# A nanobody interface on flagellar protein FlgN

A proline in a loop between helices marks one end of this site on FlgN, a flagellar protein from Desulfobulbus sp. The binder was a nanobody of 122 residues. All structures and binding outcomes were estimated by computation, and none was measured.

Target sequence: MTDVRQTMEDSLALYRQLKCAMDMIERKLPLLDVAATVRATGELERLHERILGMDRKLLQEIRPENVHALEGQMEIRRSLLTEILEQNRTLLPKLKSRLAGYRNELLKIRSGITSMRGYQHKMNPRGGRINTVN

Starting nanobody: QVQLVESGGGLVQAGGSLRLSCAASGLTFPIIFVGWFRQAPGKEREFVAAIYSDGDTKYADSVKGRFTISRDNSKNTQYLQMNSLKPEDTAVYYCAAFVRAPGGGGGLLAYWGQGTQVTVSS

Predicted complex (target, then binder):
Amino acid sequence: MTDVRQTMEDSLALYRQLKCAMDMIERKLPLLDVAATVRATGELERLHERILGMDRKLLQEIRPENVHALEGQMEIRRSLLTEILEQNRTLLPKLKSRLAGYRNELLKIRSGITSMRGYQHKMNPRGGRINTVN
Amino acid sequence: QVQLVESGGGLVQAGGSLRLSCAASGLTFPIIFVGWFRQAPGKEREFVAAIYSDGDTKYADSVKGRFTISRDNSKNTQYLQMNSLKPEDTAVYYCAAFVRAPGGGGGLLAYWGQGTQVTVSS
Repeated sequence: MTDVRQTMEDSLALYRQLKCAMDMIERKLPLLDVAATVRATGELERLHERILGMDRKLLQEIRPENVHALEGQMEIRRSLLTEILEQNRTLLPKLKSRLAGYRNELLKIRSGITSMRGYQHKMNPRGGRINTVN
Repeated sequence: QVQLVESGGGLVQAGGSLRLSCAASGLTFPIIFVGWFRQAPGKEREFVAAIYSDGDTKYADSVKGRFTISRDNSKNTQYLQMNSLKPEDTAVYYCAAFVRAPGGGGGLLAYWGQGTQVTVSS
């Protein structure tokens, strides 16, 4: 018989990893460039897929006879899931908005190269903010 | 908000019968199984009986043949018929529902009632 307690611990470890990653990403968000934002989103997605796989395994192993031994772990899991879902309501839109902004800037750069906007930026008003990328 | 409310507990003589009911409200997620658990003073909570969403049932060995679980889906209520009660059946009986929460996590959730006391005197 598979040790359902071990499978539950493995599931909890994945939820904790997801929470930790979300906290770190949220804390660093003002400092993330586009590449880092793409990597952060990918990390969250990979953890999500692993969690779904582990939850499917749990569903196969949980039985009425063994679930009472998991009561404490299930309570921790519910609490953690609640925190993750609440954090997702604010963090995921922020990440998606940042990625959408990058796509818009990329499109403007392609169109702006045609209009030579970056060239004009270098010549004066220090609007020398942008640019340039090679 | 999910609520599970047990009823039907009480004091009964050995050999007697009781019928426990558990009414669920606010439960919108698909049920995996619902069931009954019990906890005697100083002991760990133990499984008694369960019924799956497809109607399949399971019983602890100590209650097989004496207890019957059933479910009325139209009332969101499950029942535990307890016959041939023994002093060893004395415990707080908890109903529980185990469900699959929708949404990103696909998680498993458990809800528990407050419990109802069953006391079997010899």

Residues are numbered sequentially along each chain, without an antibody scheme. Initially, the binder's Phe33, Phe47, Ala50 and Tyr52 surrounded that proline, target Pro64, while CDR3 lay along the neighbouring helices. Each variant was made from, and compared with, the best design so far, called the working design.

## The CDR3 loop and CDR1

Phenylalanine in place of Gly105, in CDR3, gave a predicted gain. The glycine had only grazed the target, whereas the ring packed against target Leu18, His48, Ile51, Leu81, Ile84 and Leu85. Filling this largely hydrophobic pocket probably outweighed the loss of the CDR1 contacts with target Leu59 and Arg63. This variant became the working design.

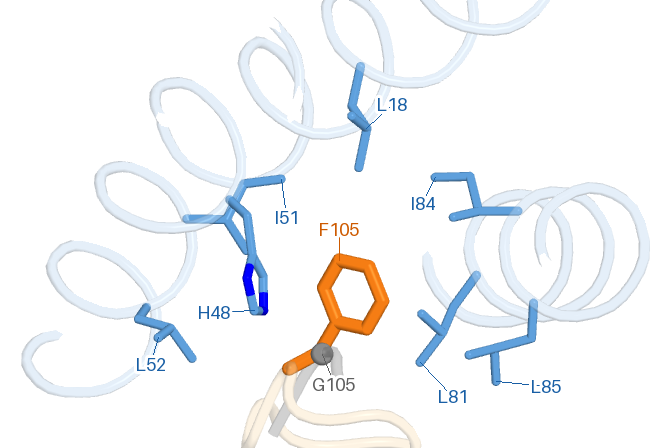
Phenylalanine in place of Gly105, with the old side chain gray, the new one orange, and target residues including Leu18, Ile51 and Leu85 blue. Each close-up shows one of several predicted models, with close polar atoms joined by dashes; only those that persist from model to model count as bonds in the text.

With tyrosine in place of Phe98 and valine in place of Ala101, both in CDR3, predicted affinity was lower. Tyrosine kept the packing on target Val67 and Met74, and valine lost the alanine's faint contact with target Leu81. A hydroxyl beside nonpolar residues or a bulkier residue 101 could have been responsible. Neither was kept.

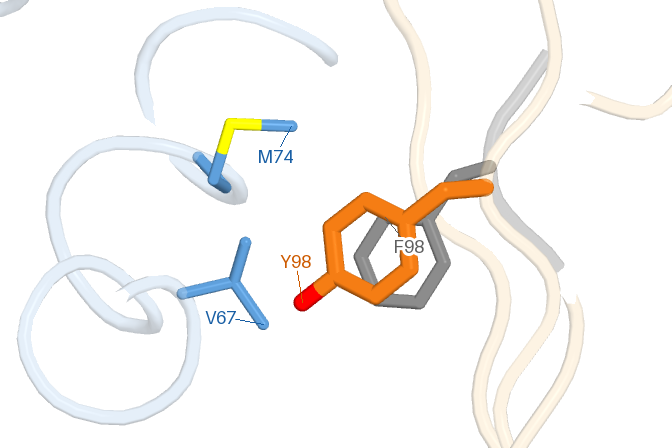
Tyrosine in place of Phe98, with target Val67 and Met74.

Leucine in place of Phe33, in CDR1, produced a large predicted loss and was discarded. Phenylalanine had rested on target Ile62 and Pro64, but with leucine the complex could not be modelled reliably. A broad aromatic face may be needed against this loop, as such rings stack well on proline.

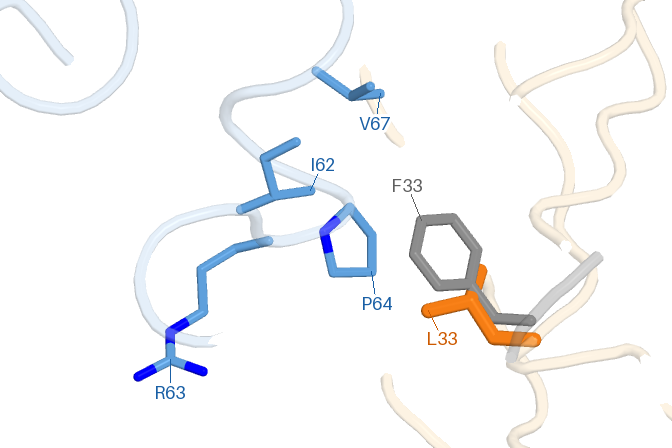
Leucine in place of Phe33, with target Ile62, Arg63, Pro64 and Val67.

The predicted effect of leucine in place of Ala101 was negative, so alanine stayed. Like valine, leucine made no lasting contact, where alanine had brushed target Leu81. The contacts explain little, although a larger side chain may disturb the shape of CDR3.

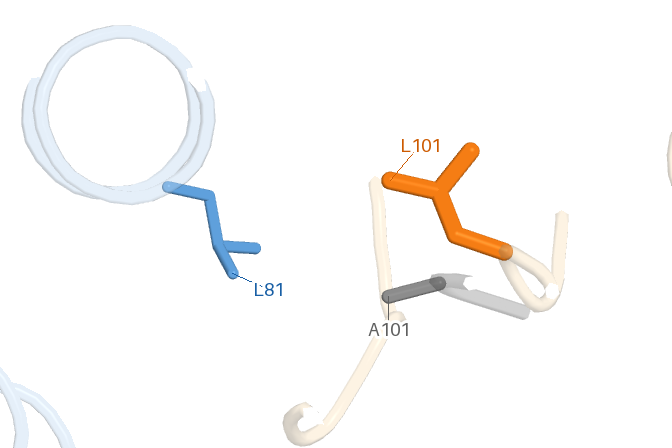
Leucine in place of Ala101, with target Leu81.

Glutamate in place of Leu108, in CDR3, left predicted affinity about unchanged. Both residues packed on target Leu59 and formed a backbone hydrogen bond to target Arg77. Glutamate added a salt bridge to that arginine, but gave up packing on target Ile62 and Met74 and sat near the like charge of target Asp55. These effects may have cancelled, and leucine was retained.

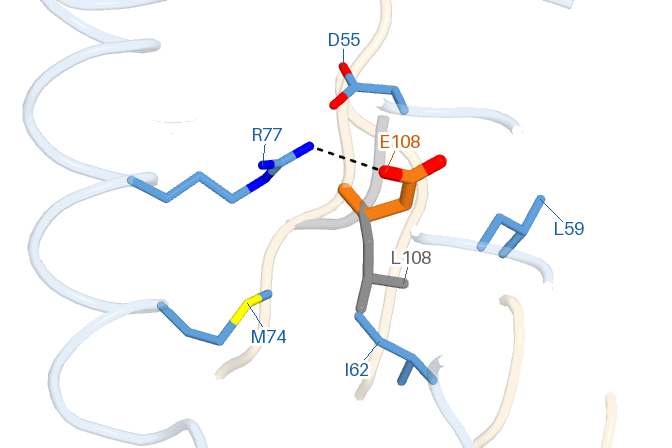
Glutamate in place of Leu108, with target Asp55, Leu59, Ile62, Met74 and Arg77.

A large predicted loss followed from isoleucine in place of Arg100 together with proline in place of Phe105. Arginine had lain lightly against target Leu59 and phenylalanine had filled the pocket, but the variant had no dependable binding orientation. Proline removes the ring and constrains the backbone, making it a plausible cause, though the CDR3 substitutions were not separated. Both were dropped.

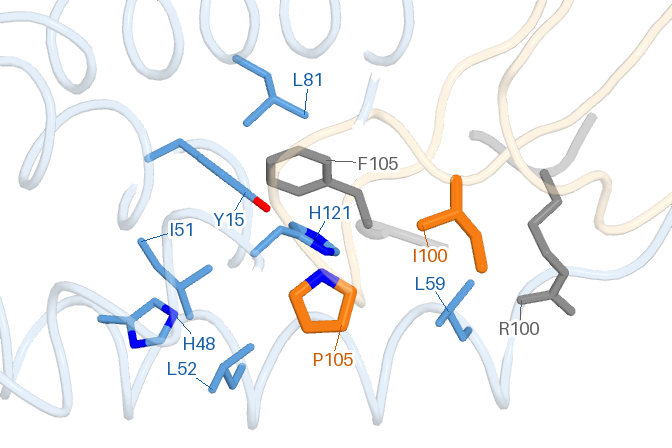
Proline in place of Phe105 and isoleucine in place of Arg100, with target residues including His48, Ile51, Leu59 and Leu81.

## The flanks of CDR3 and the target loop

For leucine in place of Phe98 and arginine in place of Gly104, the predicted effect was strongly positive. Residue 98 shifted from target Val67 and Met74 to Ile62, while the binder's Phe33 picked up target Arg63 and Val67. Arginine kept the backbone hydrogen bond to target His48 and added packing there, despite the nearby positive charge of target Lys96. Either substitution could have improved the fit, and both entered the working design.

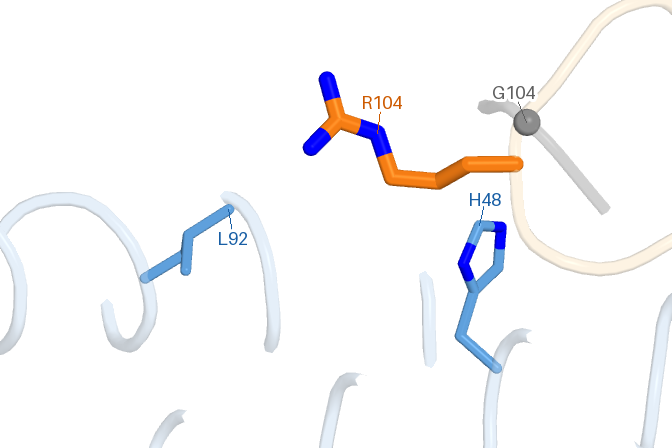
Arginine in place of Gly104, with target His48 and Leu92.

Tryptophan in place of Phe33 and phenylalanine in place of Leu98 made no appreciable predicted difference. Tryptophan held target Arg63, Pro64 and Val67 but released Ile62, while Phe98 touched both Ile62 and Met74 of the target. The larger rings apparently covered this surface about equally well, and were not adopted.

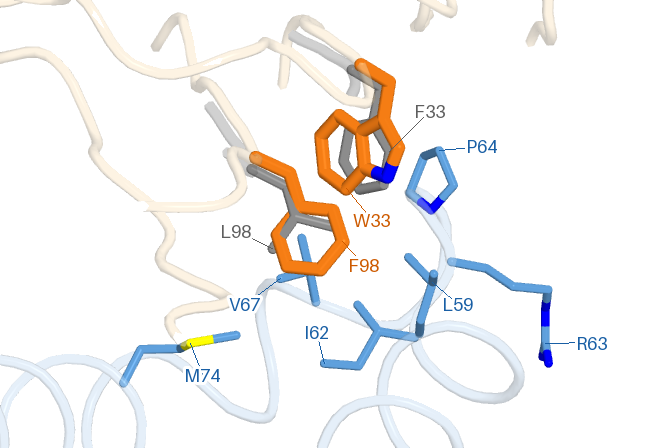
Tryptophan in place of Phe33 and phenylalanine in place of Leu98, with target residues including Ile62, Pro64, Val67 and Met74.

Predicted affinity was much lower with lysine in place of Tyr111, at the end of CDR3. Tyrosine had packed against target Arg78, where lysine brought a like charge. Backbone hydrogen bonds from the binder's Ala110 to that arginine and from Phe105 to target Tyr15 also disappeared, suggesting that repulsion unsettled the loop. Tyrosine remained.

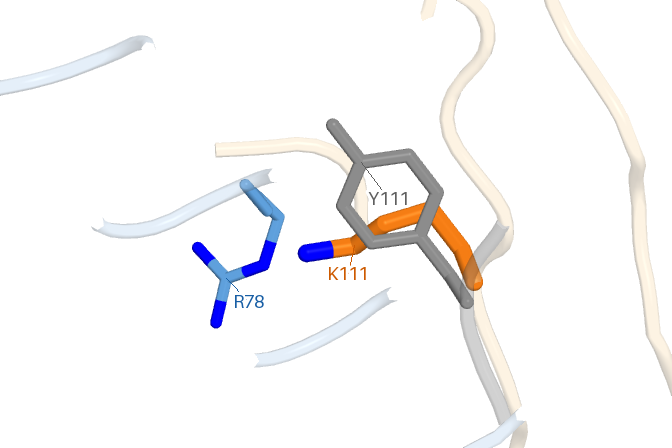
Lysine in place of Tyr111, with target Arg78.

Methionine in place of Tyr52, in CDR2, combined with methionine in place of Leu98, brought a large predicted loss. Met52 still touched target Pro64, and Met98 added target Met74 to the Ile62 contact. However, the salt bridge from the binder's Lys58 to target Glu65 was lost. Flexible side chains may have seated the target loop less firmly, and neither was carried forward.

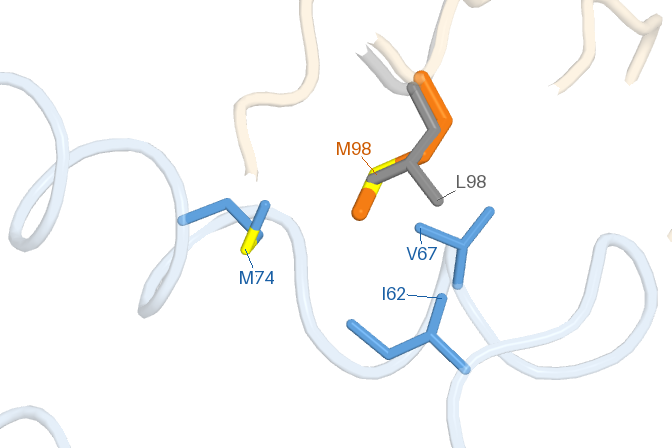
Methionine in place of Leu98, with target Ile62, Val67 and Met74.

With histidine in place of Tyr52 and phenylalanine in place of Leu98, the predicted effect was strongly negative. The smaller, more polar histidine lost hold of target Pro64, while Phe98 again reached target Ile62 and Met74. Because Phe98 had been tolerated alongside Trp33, removing Tyr52 was the likelier cause, though it was not tested alone. The working design stood.

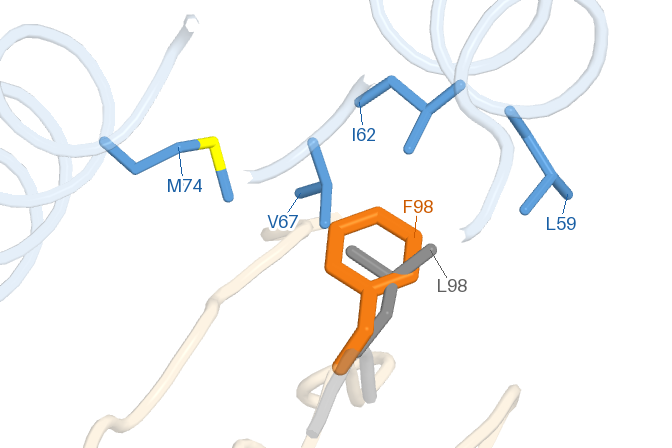
Phenylalanine in place of Leu98, with target Leu59, Ile62, Val67 and Met74.

Aspartate in place of Leu108 and tryptophan in place of Tyr111 gave a predicted loss, and both were set aside. Tryptophan preserved the packing on target Arg78. Aspartate kept target Leu59 and the backbone bond to Arg77 and gained Ile62, but lost leucine's contacts with target Asp55 and Leu58. Unlike the longer glutamate, it formed no compensating salt bridge, which may have contributed.

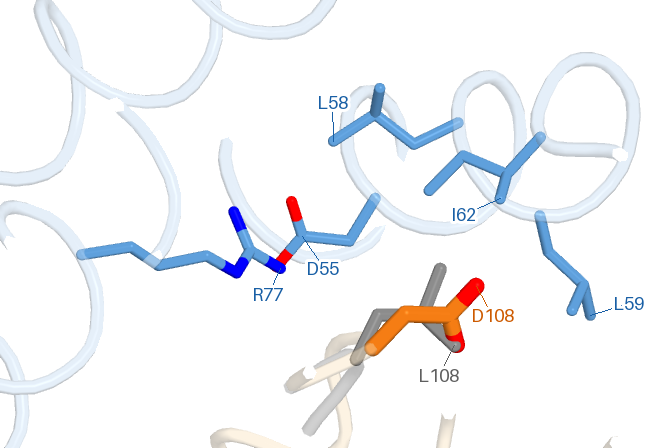
Aspartate in place of Leu108, with target Asp55, Leu58, Leu59, Ile62 and Arg77.

## The pocket rim and CDR1

Predicted affinity was higher with isoleucine in place of Pro30, in CDR1, and threonine in place of Gly103, in CDR3. Residue 30 had no stable target contact in either form, and residue 103 merely exchanged a glancing contact with target Leu52 for similar ones with Leu81 and Leu85. The contacts did not explain the result, which may reflect altered loop conformations. Both joined the working design.

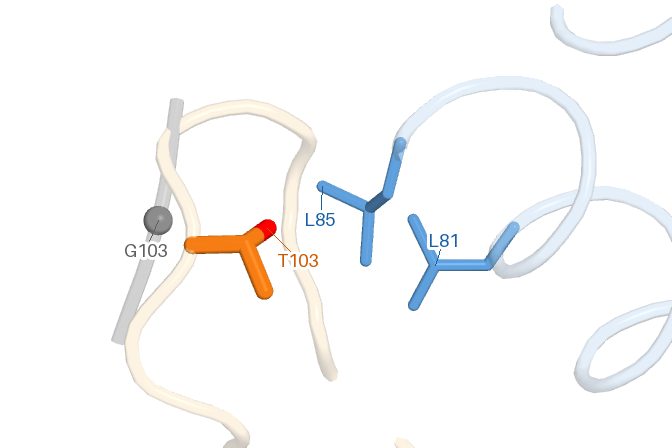
Threonine in place of Gly103, with target Leu81 and Leu85.

Glycine in place of Arg104 had an essentially neutral predicted effect, and arginine stayed. Packing on target His48 vanished, but the backbone hydrogen bond survived. The arginine side chain thus seemed dispensable here. This hints that Leu98 contributed to their earlier joint gain, although the tolerance of Phe98 alongside Trp33 leaves that uncertain.

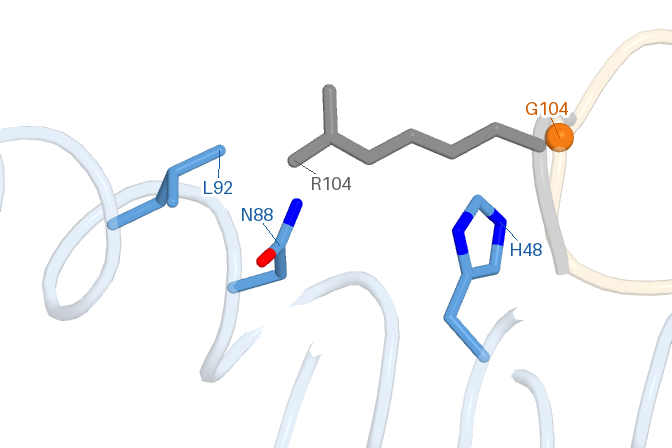
Glycine in place of Arg104, with target His48, Asn88 and Leu92.

Tryptophan in place of Phe33 together with glycine in place of Arg104 yielded neither a predicted gain nor a loss. Tryptophan again covered target Arg63, Pro64 and Val67 without Ile62, and glycine retained the backbone bond to target His48. Either large ring therefore appeared to suit position 33. The working design was unchanged.

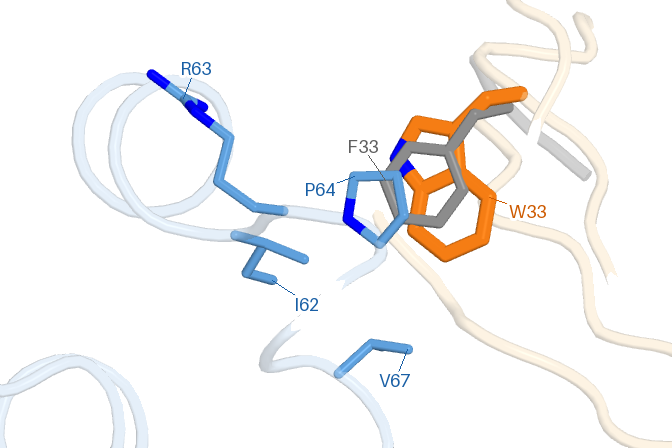
Tryptophan in place of Phe33, with target Ile62, Arg63, Pro64 and Val67.

## The whole interface

The best design carried Ile30, Leu98, Thr103, Arg104 and Phe105. Its interface was modelled with confidence, and its predicted affinity was much higher than at the start.

Final nanobody: QVQLVESGGGLVQAGGSLRLSCAASGLTFIIIFVGWFRQAPGKEREFVAAIYSDGDTKYADSVKGRFTISRDNSKNTQYLQMNSLKPEDTAVYYCAALVRAPTRFGGLLAYWGQGTQVTVSS

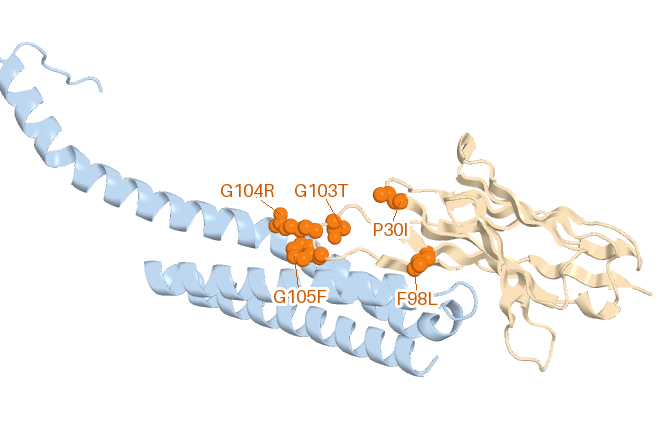
The final complex, with the target pale blue, the binder pale orange and side chains differing from the start as orange spheres.

The predictions favored aromatic binder residues in both regions of the site: phenylalanine at 105 in the pocket around target Leu18 and Leu85, and phenylalanine or tryptophan at 33, with tyrosine at 52, against target Pro64. They also favored tyrosine at 111 against target Arg78, a small residue at 101, and leucine at 98 and 108, although glutamate was tolerated at 108. Position 104 appeared to need only its backbone. The final model also held salt bridges from binder Arg45, Lys58 and Arg100 to target Glu71, Glu65 and Asp55, respectively.

The predictions argued against leucine at 33, added bulk at 101 and a positive charge facing target Arg78. Less certainly, since these came in paired substitutions, they disfavored proline at 105, aspartate at 108 and giving up Tyr52.